User: The target is a BON domain-containing protein from a Gemmataceae bacterium, possibly just one domain: MTLDTHECRIDPGCQEILDELEARVRNSLGGRLQDFRILRQDGCLILQGRATSYYVKQLAQHHVQACSELPVLANDIEVV

The starting antibody Fv is: VH: EVQLVESGGGLVKPGGSLKLSCAASGFTFSDYYMSWVRQTPEKRLEWVAMIDQLGFVQYYPDSVKGRFTISRDNAKNTLYLQMSSLRSEDTAMYYCARDDDDFNFDYWGQGTLVTVSA VL: DIQMTQSPASQSASLGESVTITCLASQTIGGGIAWYQQKPGKSPQLLIYAASNLADGVPSRFSGSGSGTKFSFKISSLQAEDFVSYYCQQNHQIPTTFGGGTKLEIK

Predicted structure:
């Protein structure tokens, strides 16, 4: 199984790279995803925000997973 | 005025490859997620790929993952589907579809037929 | 993956009658369902989204209802152009999936 997203591959080893990924996810989902944040904790990622649907919550996580080598520990995006 | 026009379908043998194209016009192509949806000879509809606005992330069901690659060229207003390792069950009409803000398929092309047969 | 079981697969009816088509989801999808019409030789067209909202330009004789796992699509006062095929789609969860379709035939 391969997600081939050449422009999306980001090494999240530094905060600037996480900020870029955060911005890409926000731009991709627009107003459907609000207050989106990626927190780094002990080599893992935690996702926060508010989504208009469960579909949007899944898309945000898949976007992060496709572009990051660090695992998502929790998806705390709230569906509102 | 929204138009989606698919091309590149044809007859291929199992194990072969094809690349489909979809020319988009009448809307700002780079503002939209785009999908490929196929319809089998039995008339079943199956989503097969989706790509975000700028092509950063692609999504596939397990049935085609690893064999199909969706891509886009926003400068040319064109969506692509590279298909490889084709099987007889891939025989279908392939539609280009635009995803709306709520991920419904609000515009579809006319389709291009792919037939996989020995 | 979420399976959508659409019934009936085929239905005969007369002009002016009402018909109801159902889709059952294998797990809850909230209200994340859309309905499409497909005329012979044409691509599908969106009729209803989010279970009950009519897409732009769709006549009011079409309606949708339901939540959770059971959804209905109704055509009131059937017109000649309505004797075509219909599909449901869940867009609650990736991968998005379709029902098997219903072909509506004039009696």
């Amino acid at each position: 199984m391969t997600l081939d997203t050449h422009e999306c591959r980001i090494d999240p080893g530094c905060q600037e790279i996480l900020d870029e990924l955060e911005a890409r996810v926000r731009n991709s989902l627009g107003g459907r995803l609000q207050d989106f944040r990626i927190l780094r904790q002990d080599g893992c990622l935690i996702l926060q925000g508010r989504a208009t649907s469960y579909y949007v919550k899944q898309l945000a996580q898949h976007h992060v997973q496709a572009c990051s080598e660090l695992p998502v520990l929790a998806n705390d995006i709230e569906v509102v | 005025e929204v138009q989606l026009v698919e091309s590149g379908g044809g007859l291929v043998k199992p194990g072969g490859s094809l690349k489909l194209s979809c020319a988009a016009s009448g809307f700002t192509f780079s503002d939209y997620y785009m999908s490929w949806v196929r319809q089998t000879p039995e008339k079943r509809l199956e989503w097969v790929a989706m790509i975000d606005q700028l092509g950063f992330v692609q999504y596939y069901p397990d049935s085609v993952k690893g064999r199909f690659t969706i891509s886009r060229d926003n400068a040319k207003n064109t969506l692509y589907l590279q298909m490889s390792s084709l099987r007889s069950e891939d025989t279908a009409m392939y539609y280009c579809a635009r995803d709306d803000d709520d991920f419904n398929f609000d515009y579809w092309g006319q389709g291009t037929l792919v037939t996989v047969s020995a | 993956d979420i399976q959508m079981t659409q019934s009936p697969a085929s239905q005969s009816a007369s002009l002016g009658e009402s018909v109801t088509i159902t889709c059952l989801a294998s797990q809850t999808i909230g209200g994340g369902i859309a309905w499409y019409q497909q005329k012979p030789g044409k691509s599908p067209q969106l009729l209803i989204y989010a279970a009950s909202n009519l897409a732009d330009g769709v006549p009011s004789r079409f309606s949708g209802s339901g939540s959770g796992t059971k959804f209905s699509f109704k055509i009131s006062s059937l017109q000649a152009e309505d004797f075509v095929s219909y599909y449901c789609q869940q867009n609650h969860q990736i991968p998005t999936t379709f029902g098997g379709g219903t072909k509506l035939e004039i009696k």

Where do they meet?

Expert: The site is mostly helical, spanning target Arg24 to Leu29 and Tyr54 to Cys67, with target Arg32 in a loop. Numbering is sequential along each chain, and antibody residues are marked heavy or light. All structures and binding effects here, however believable, are computed rather than measured.

User: Heavy Asp101, in CDR-H3, makes a salt bridge and a backbone hydrogen bond with target Arg32. Is Asp101→Gly worth pursuing?

Expert: No, it is predicted to bind worse. The glycine cannot be placed reliably, but lost charge pairing and a floppier loop are plausible causes.

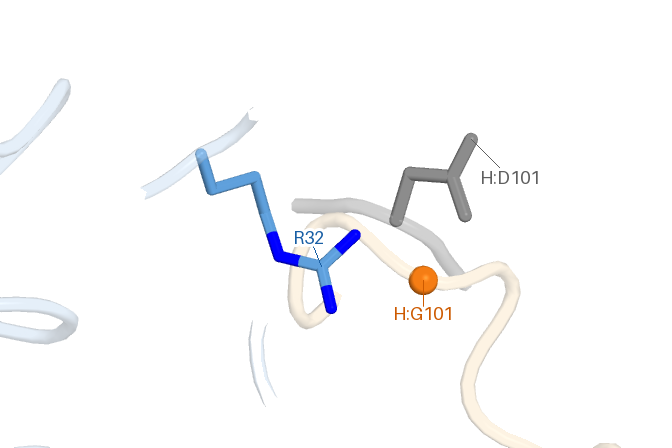
Heavy Asp101→Gly beside target Arg32, with the old side chain gray, the new orange and target residues blue. Only one of the repeated predictions is pictured each time, with dashes for its possible hydrogen bonds; some don't hold up in repeat predictions, and the text doesn't count them.

User: Tell me whether heavy Asp101→Glu with light Qln93→Ser binds better or worse. Light Gln93, in CDR-L3, rests against target Gln58.

Expert: Far better, by prediction, and this becomes the working design. Heavy Glu101 keeps both interactions with target Arg32, while light Ser93 only grazes target Tyr54, Tyr55 and Gln58. Heavy Tyr33 and Tyr59 gain hydrogen bonds to the target backbone, suggesting better seating, though neither replacement can be credited alone.

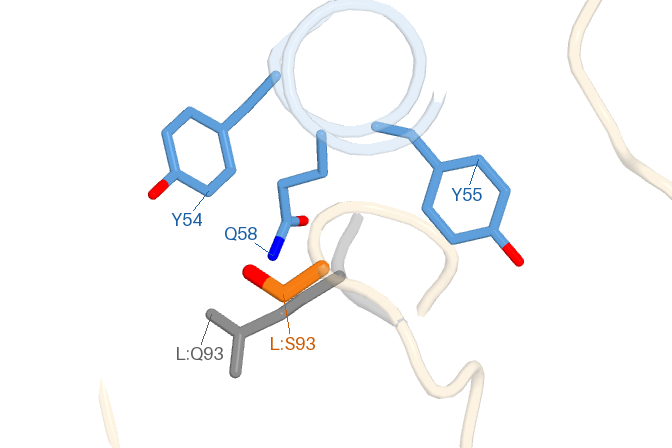
Light Gln93→Ser beside target Tyr54, Tyr55 and Gln58.

User: Heavy Phe56, in CDR-H2, lies against target Arg24; light Gly31, in CDR-L1, has no stable contact. Do heavy Phe56→Trp and light Gly31→Thr make the antibody less sticky?

Expert: No, it is predicted to become stickier, and both join the working design. Heavy Trp56 spans target Arg24 and Asn27, while light Thr31 stays unengaged. The broader ring is the likelier contributor, but is not tested alone.

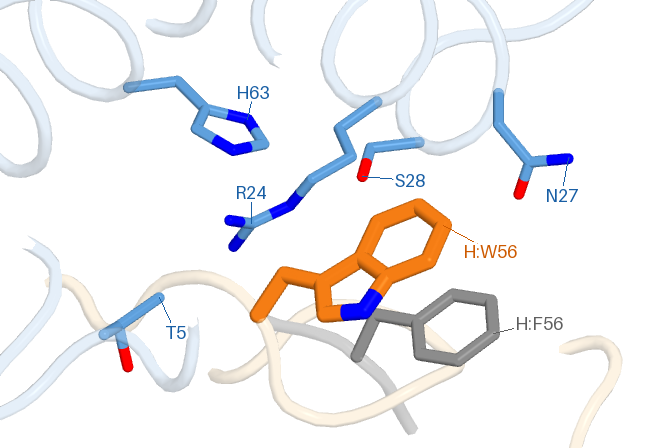
Heavy Phe56→Trp near target Arg24, Asn27 and Ser28.

User: In CDR-H2, heavy Val57 touches target His63, and heavy Tyr59 lies on target Leu59 and His62, hydrogen bonding to that leucine's backbone. Is heavy Val57→Ile with Tyr59→Asn worth pursuing?

Expert: No, predicted binding is far worse. Heavy Ile57 still meets target His63; heavy Asn59 hydrogen bonds to target His62 but leaves target Leu59. Losing aromatic cover over the leucine may be the cost.

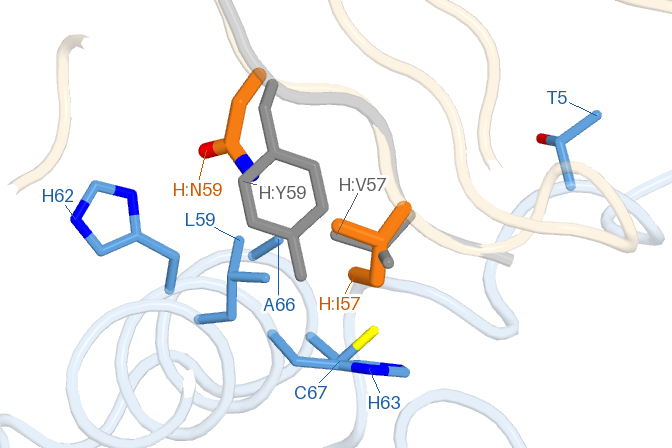
Heavy Val57→Ile and Tyr59→Asn near target Leu59, His62 and His63.

User: Heavy Leu54 brushes target Asn27. Light Ile94 contacts target Tyr55 and Gln58, its backbone hydrogen bonding to the latter. Is heavy Leu54→Ala with light Ile94→Phe better or worse?

Expert: Neither; modelled binding is about equal, so the working design stays. Heavy Ala54 loses touch, while light Phe94 adds target Leu59 and His62. Light Thr96 leaves target Tyr55, so gains and losses may cancel.

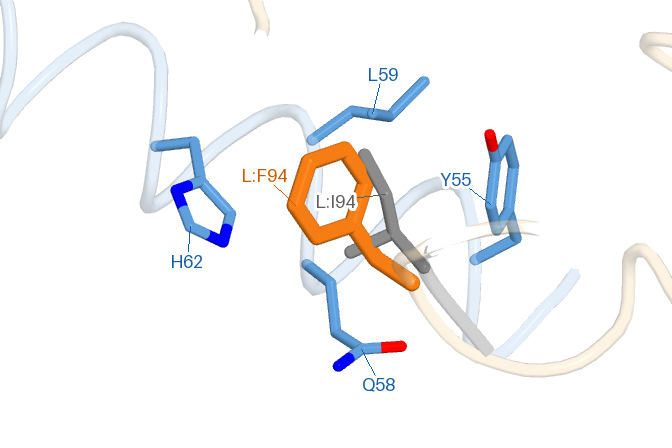
Light Ile94→Phe among target Tyr55, Gln58, Leu59 and His62.

User: Light His92 leans on target Tyr54 and bonds backbone to backbone with target Tyr55. Is light His92→Glu, with heavy Val57→Asn against target His63, less sticky?

Expert: Yes, much less in the prediction. Light Glu92 keeps those contacts, and heavy Asn57 adds hydrogen bonds to target Ser28 and His63, but heavy Tyr59 loses its own. Stripping water from these polar groups may cost more than the bonds repay.

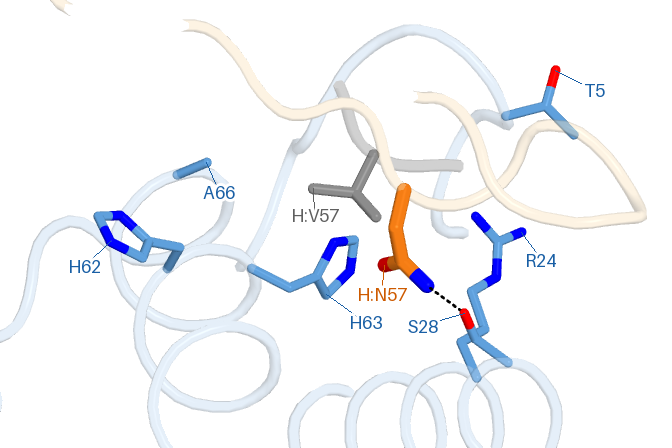
Heavy Val57→Asn near target Ser28 and His63.

User: Heavy Gly55, in CDR-H2, has no lasting contact; light Thr96 rests on target Tyr55. Is heavy Gly55→Asp with light Thr96→Trp worth pursuing?

Expert: No, it is expected to bind far worse. Neither new residue has a dependable position, so loop strain or crowding is only a guess.

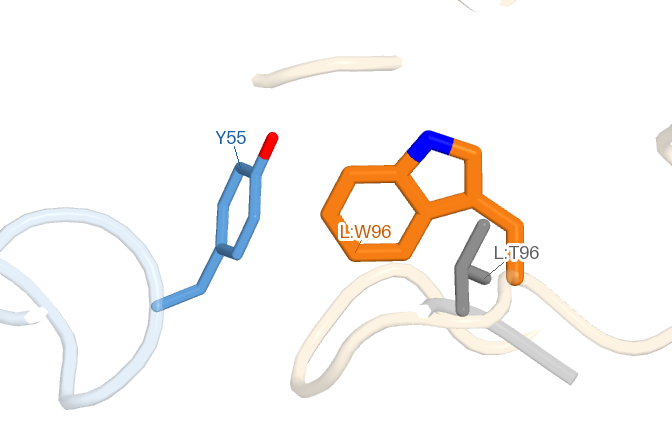
Light Thr96→Trp beside target Tyr55.

User: Tell me how heavy Leu54→Glu alone compares, where the leucine skims target Asn27.

Expert: Far worse, as computed. The glutamate hydrogen bonds to target Asn27, but heavy Tyr59 loses its bond to the target backbone. A charge without a positive partner may be poorly accommodated here.

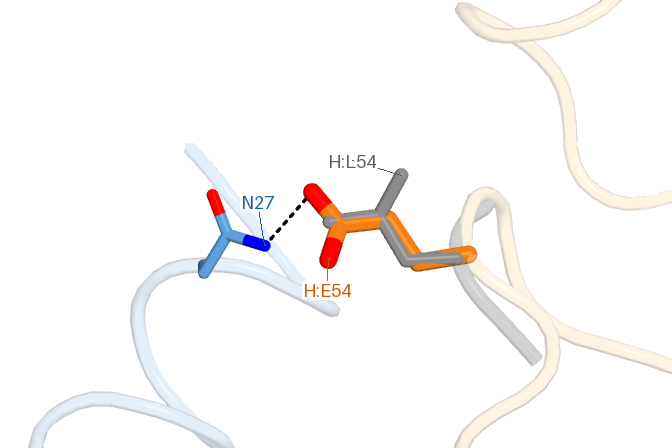
Heavy Leu54→Glu beside target Asn27.

User: Take heavy Tyr59→Phe, on target Leu59 and His62, with light Ile94→Tyr, on target Tyr55 and Gln58. Is that variant less sticky?

Expert: No, it is predicted to be about equally sticky, and is not kept. Heavy Phe59 retains the packing without the hydrogen bond, and light Tyr94 adds target Leu59. The ring at heavy 59 probably matters more than its hydroxyl, unless the replacements offset each other.

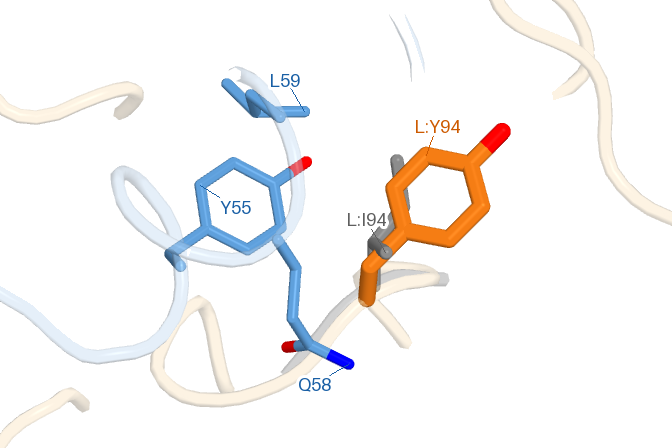
Light Ile94→Tyr beside target Tyr55, Gln58 and Leu59.

User: Heavy Tyr33, in CDR-H1, sits against target Ser28 and hydrogen bonds to its backbone. Is heavy Tyr33→Phe worth pursuing with light Ile94→Gln, at target Tyr55 and Gln58?

Expert: No, computed binding is far worse. Light Gln94 preserves the contacts, but heavy Phe33 only grazes the target, and heavy Asp52 lets go of target Ser28. The missing hydroxyl may unsettle this polar cluster, though the glutamine could share the blame.

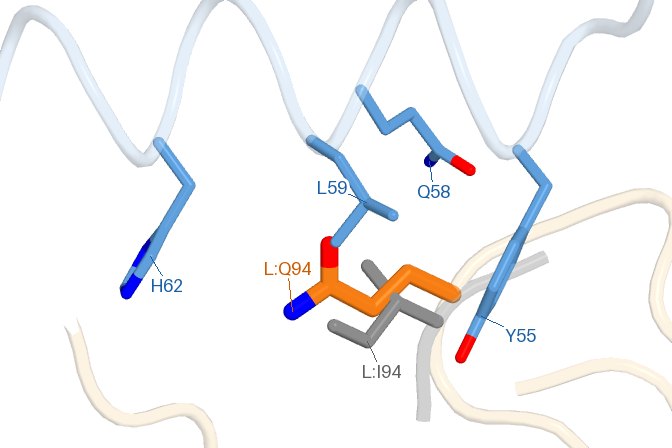
Light Ile94→Gln among target Tyr55, Gln58, Leu59 and His62.

User: Light Ser93 only skims target Tyr54, Tyr55 and Gln58. Is light Ser93→Trp, with heavy Tyr33→His at target Ser28, better or worse?

Expert: Far worse, by prediction. Heavy His33 keeps the hydrogen bond but loses the packing, while light Trp93 settles on target Tyr54. Heavy Trp56 and Tyr59 each lose an interaction, suggesting that the shorter ring or the added bulk shifts the fit.

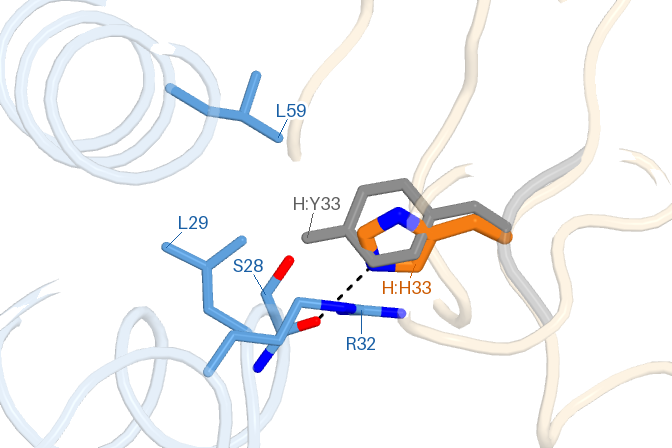
Heavy Tyr33→His near target Ser28, Leu29 and Arg32.

User: Heavy Asp100 just reaches target Arg32, and heavy Gly55 is unengaged. Do heavy Gly55→Ser and Asp100→Tyr reduce stickiness?

Expert: Yes, the predicted drop is large. Both new residues are placed too uncertainly for contacts to explain it.

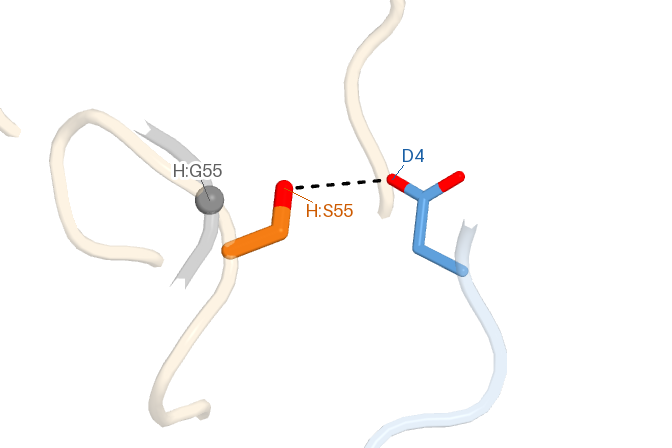
Heavy Gly55→Ser near target Asp4.

User: Is heavy Gly55→Arg alone, at that same noncontacting position, worth pursuing?

Expert: No, modelled binding is far worse. The arginine finds no steady partner, yet neighbouring heavy Asp52, Trp56 and Tyr59 lose contacts. Glycine may allow a loop shape that other residues resist, consistent with the aspartate and serine variants.

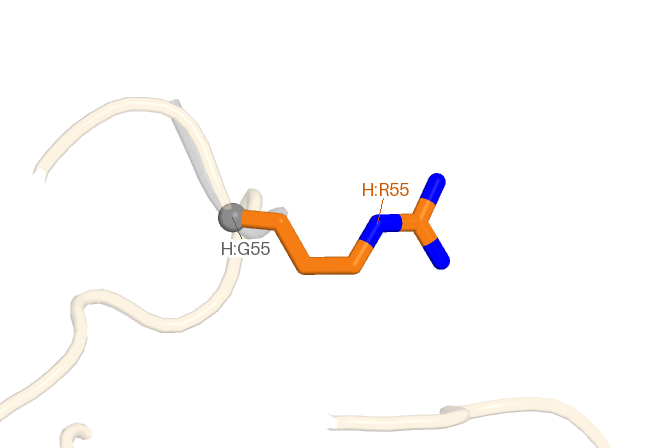
Heavy Gly55→Arg, with no target residue close enough to draw.

User: Heavy Trp56 covers target Arg24 and Asn27. Tell me whether Trp56→Asp binds better or worse.

Expert: Far worse in the prediction. Aspartate forms a salt bridge with target Arg24 but gives up the packing. A broad ring apparently suits this patch better than an opposite charge.

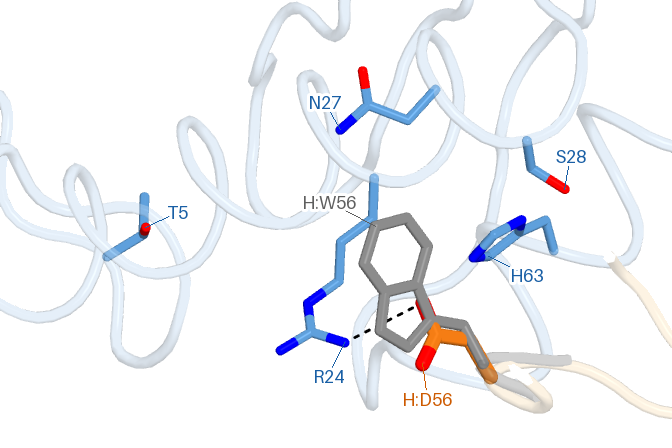
Heavy Trp56→Asp near target Arg24, Asn27 and Ser28.

User: Light Asn91, in CDR-L3, lightly touches target Tyr55. Does Asn91→Leu make the antibody less sticky?

Expert: No, it is predicted to be stickier, and the replacement is kept. Leucine nestles against target Tyr55, probably because a nonpolar side chain matches the ring better than an amide does.

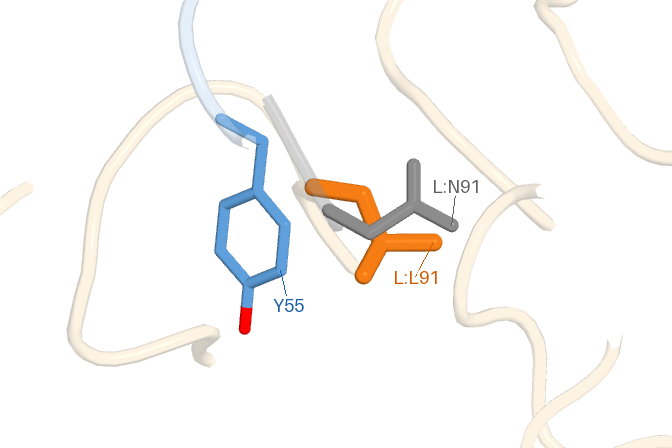
Light Asn91→Leu beside target Tyr55.

User: Which design is best overall, and what does this target want?

Expert: The best carries heavy Phe56→Trp and Asp101→Glu with light Gly31→Thr, Asn91→Leu and Gln93→Ser. It is predicted to bind far better than the start, with a confidently modelled interface: VH: EVQLVESGGGLVKPGGSLKLSCAASGFTFSDYYMSWVRQTPEKRLEWVAMIDQLGWVQYYPDSVKGRFTISRDNAKNTLYLQMSSLRSEDTAMYYCARDDEDFNFDYWGQGTLVTVSA VL: DIQMTQSPASQSASLGESVTITCLASQTIGTGIAWYQQKPGKSPQLLIYAASNLADGVPSRFSGSGSGTKFSFKISSLQAEDFVSYYCQQLHSIPTTFGGGTKLEIK

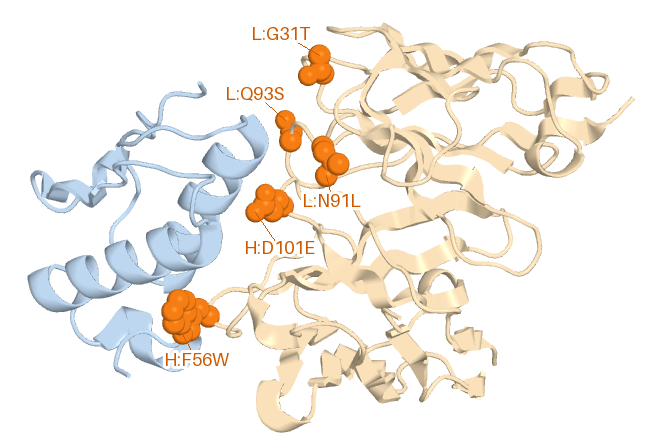
The final complex, with the target pale blue, the antibody pale orange and changed side chains as orange spheres.

The predictions favor nonpolar and aromatic cover over target Tyr55, Leu59, His62 and His63, supplied by heavy Met50, Val57, Tyr59 and Phe103 and light Leu91, Ile94 and Thr96. In paired variants, aromatics at light 94 appear tolerated without gain.

They also favor a broad ring at heavy 56 over target Arg24 and Asn27, and hydrogen bonds from heavy Tyr33, Asp52 and Gln53 to target Ser28. An acidic residue suits heavy 101, although in the final model Glu101 holds target Arg32 only by a backbone hydrogen bond. Glycine is preferred at heavy 55, and possibly a small residue at light 93.

They disfavor trading packing side chains in CDR-H2 for polar or charged ones: those variants are predicted to bind far worse even when a new hydrogen bond or salt bridge appears.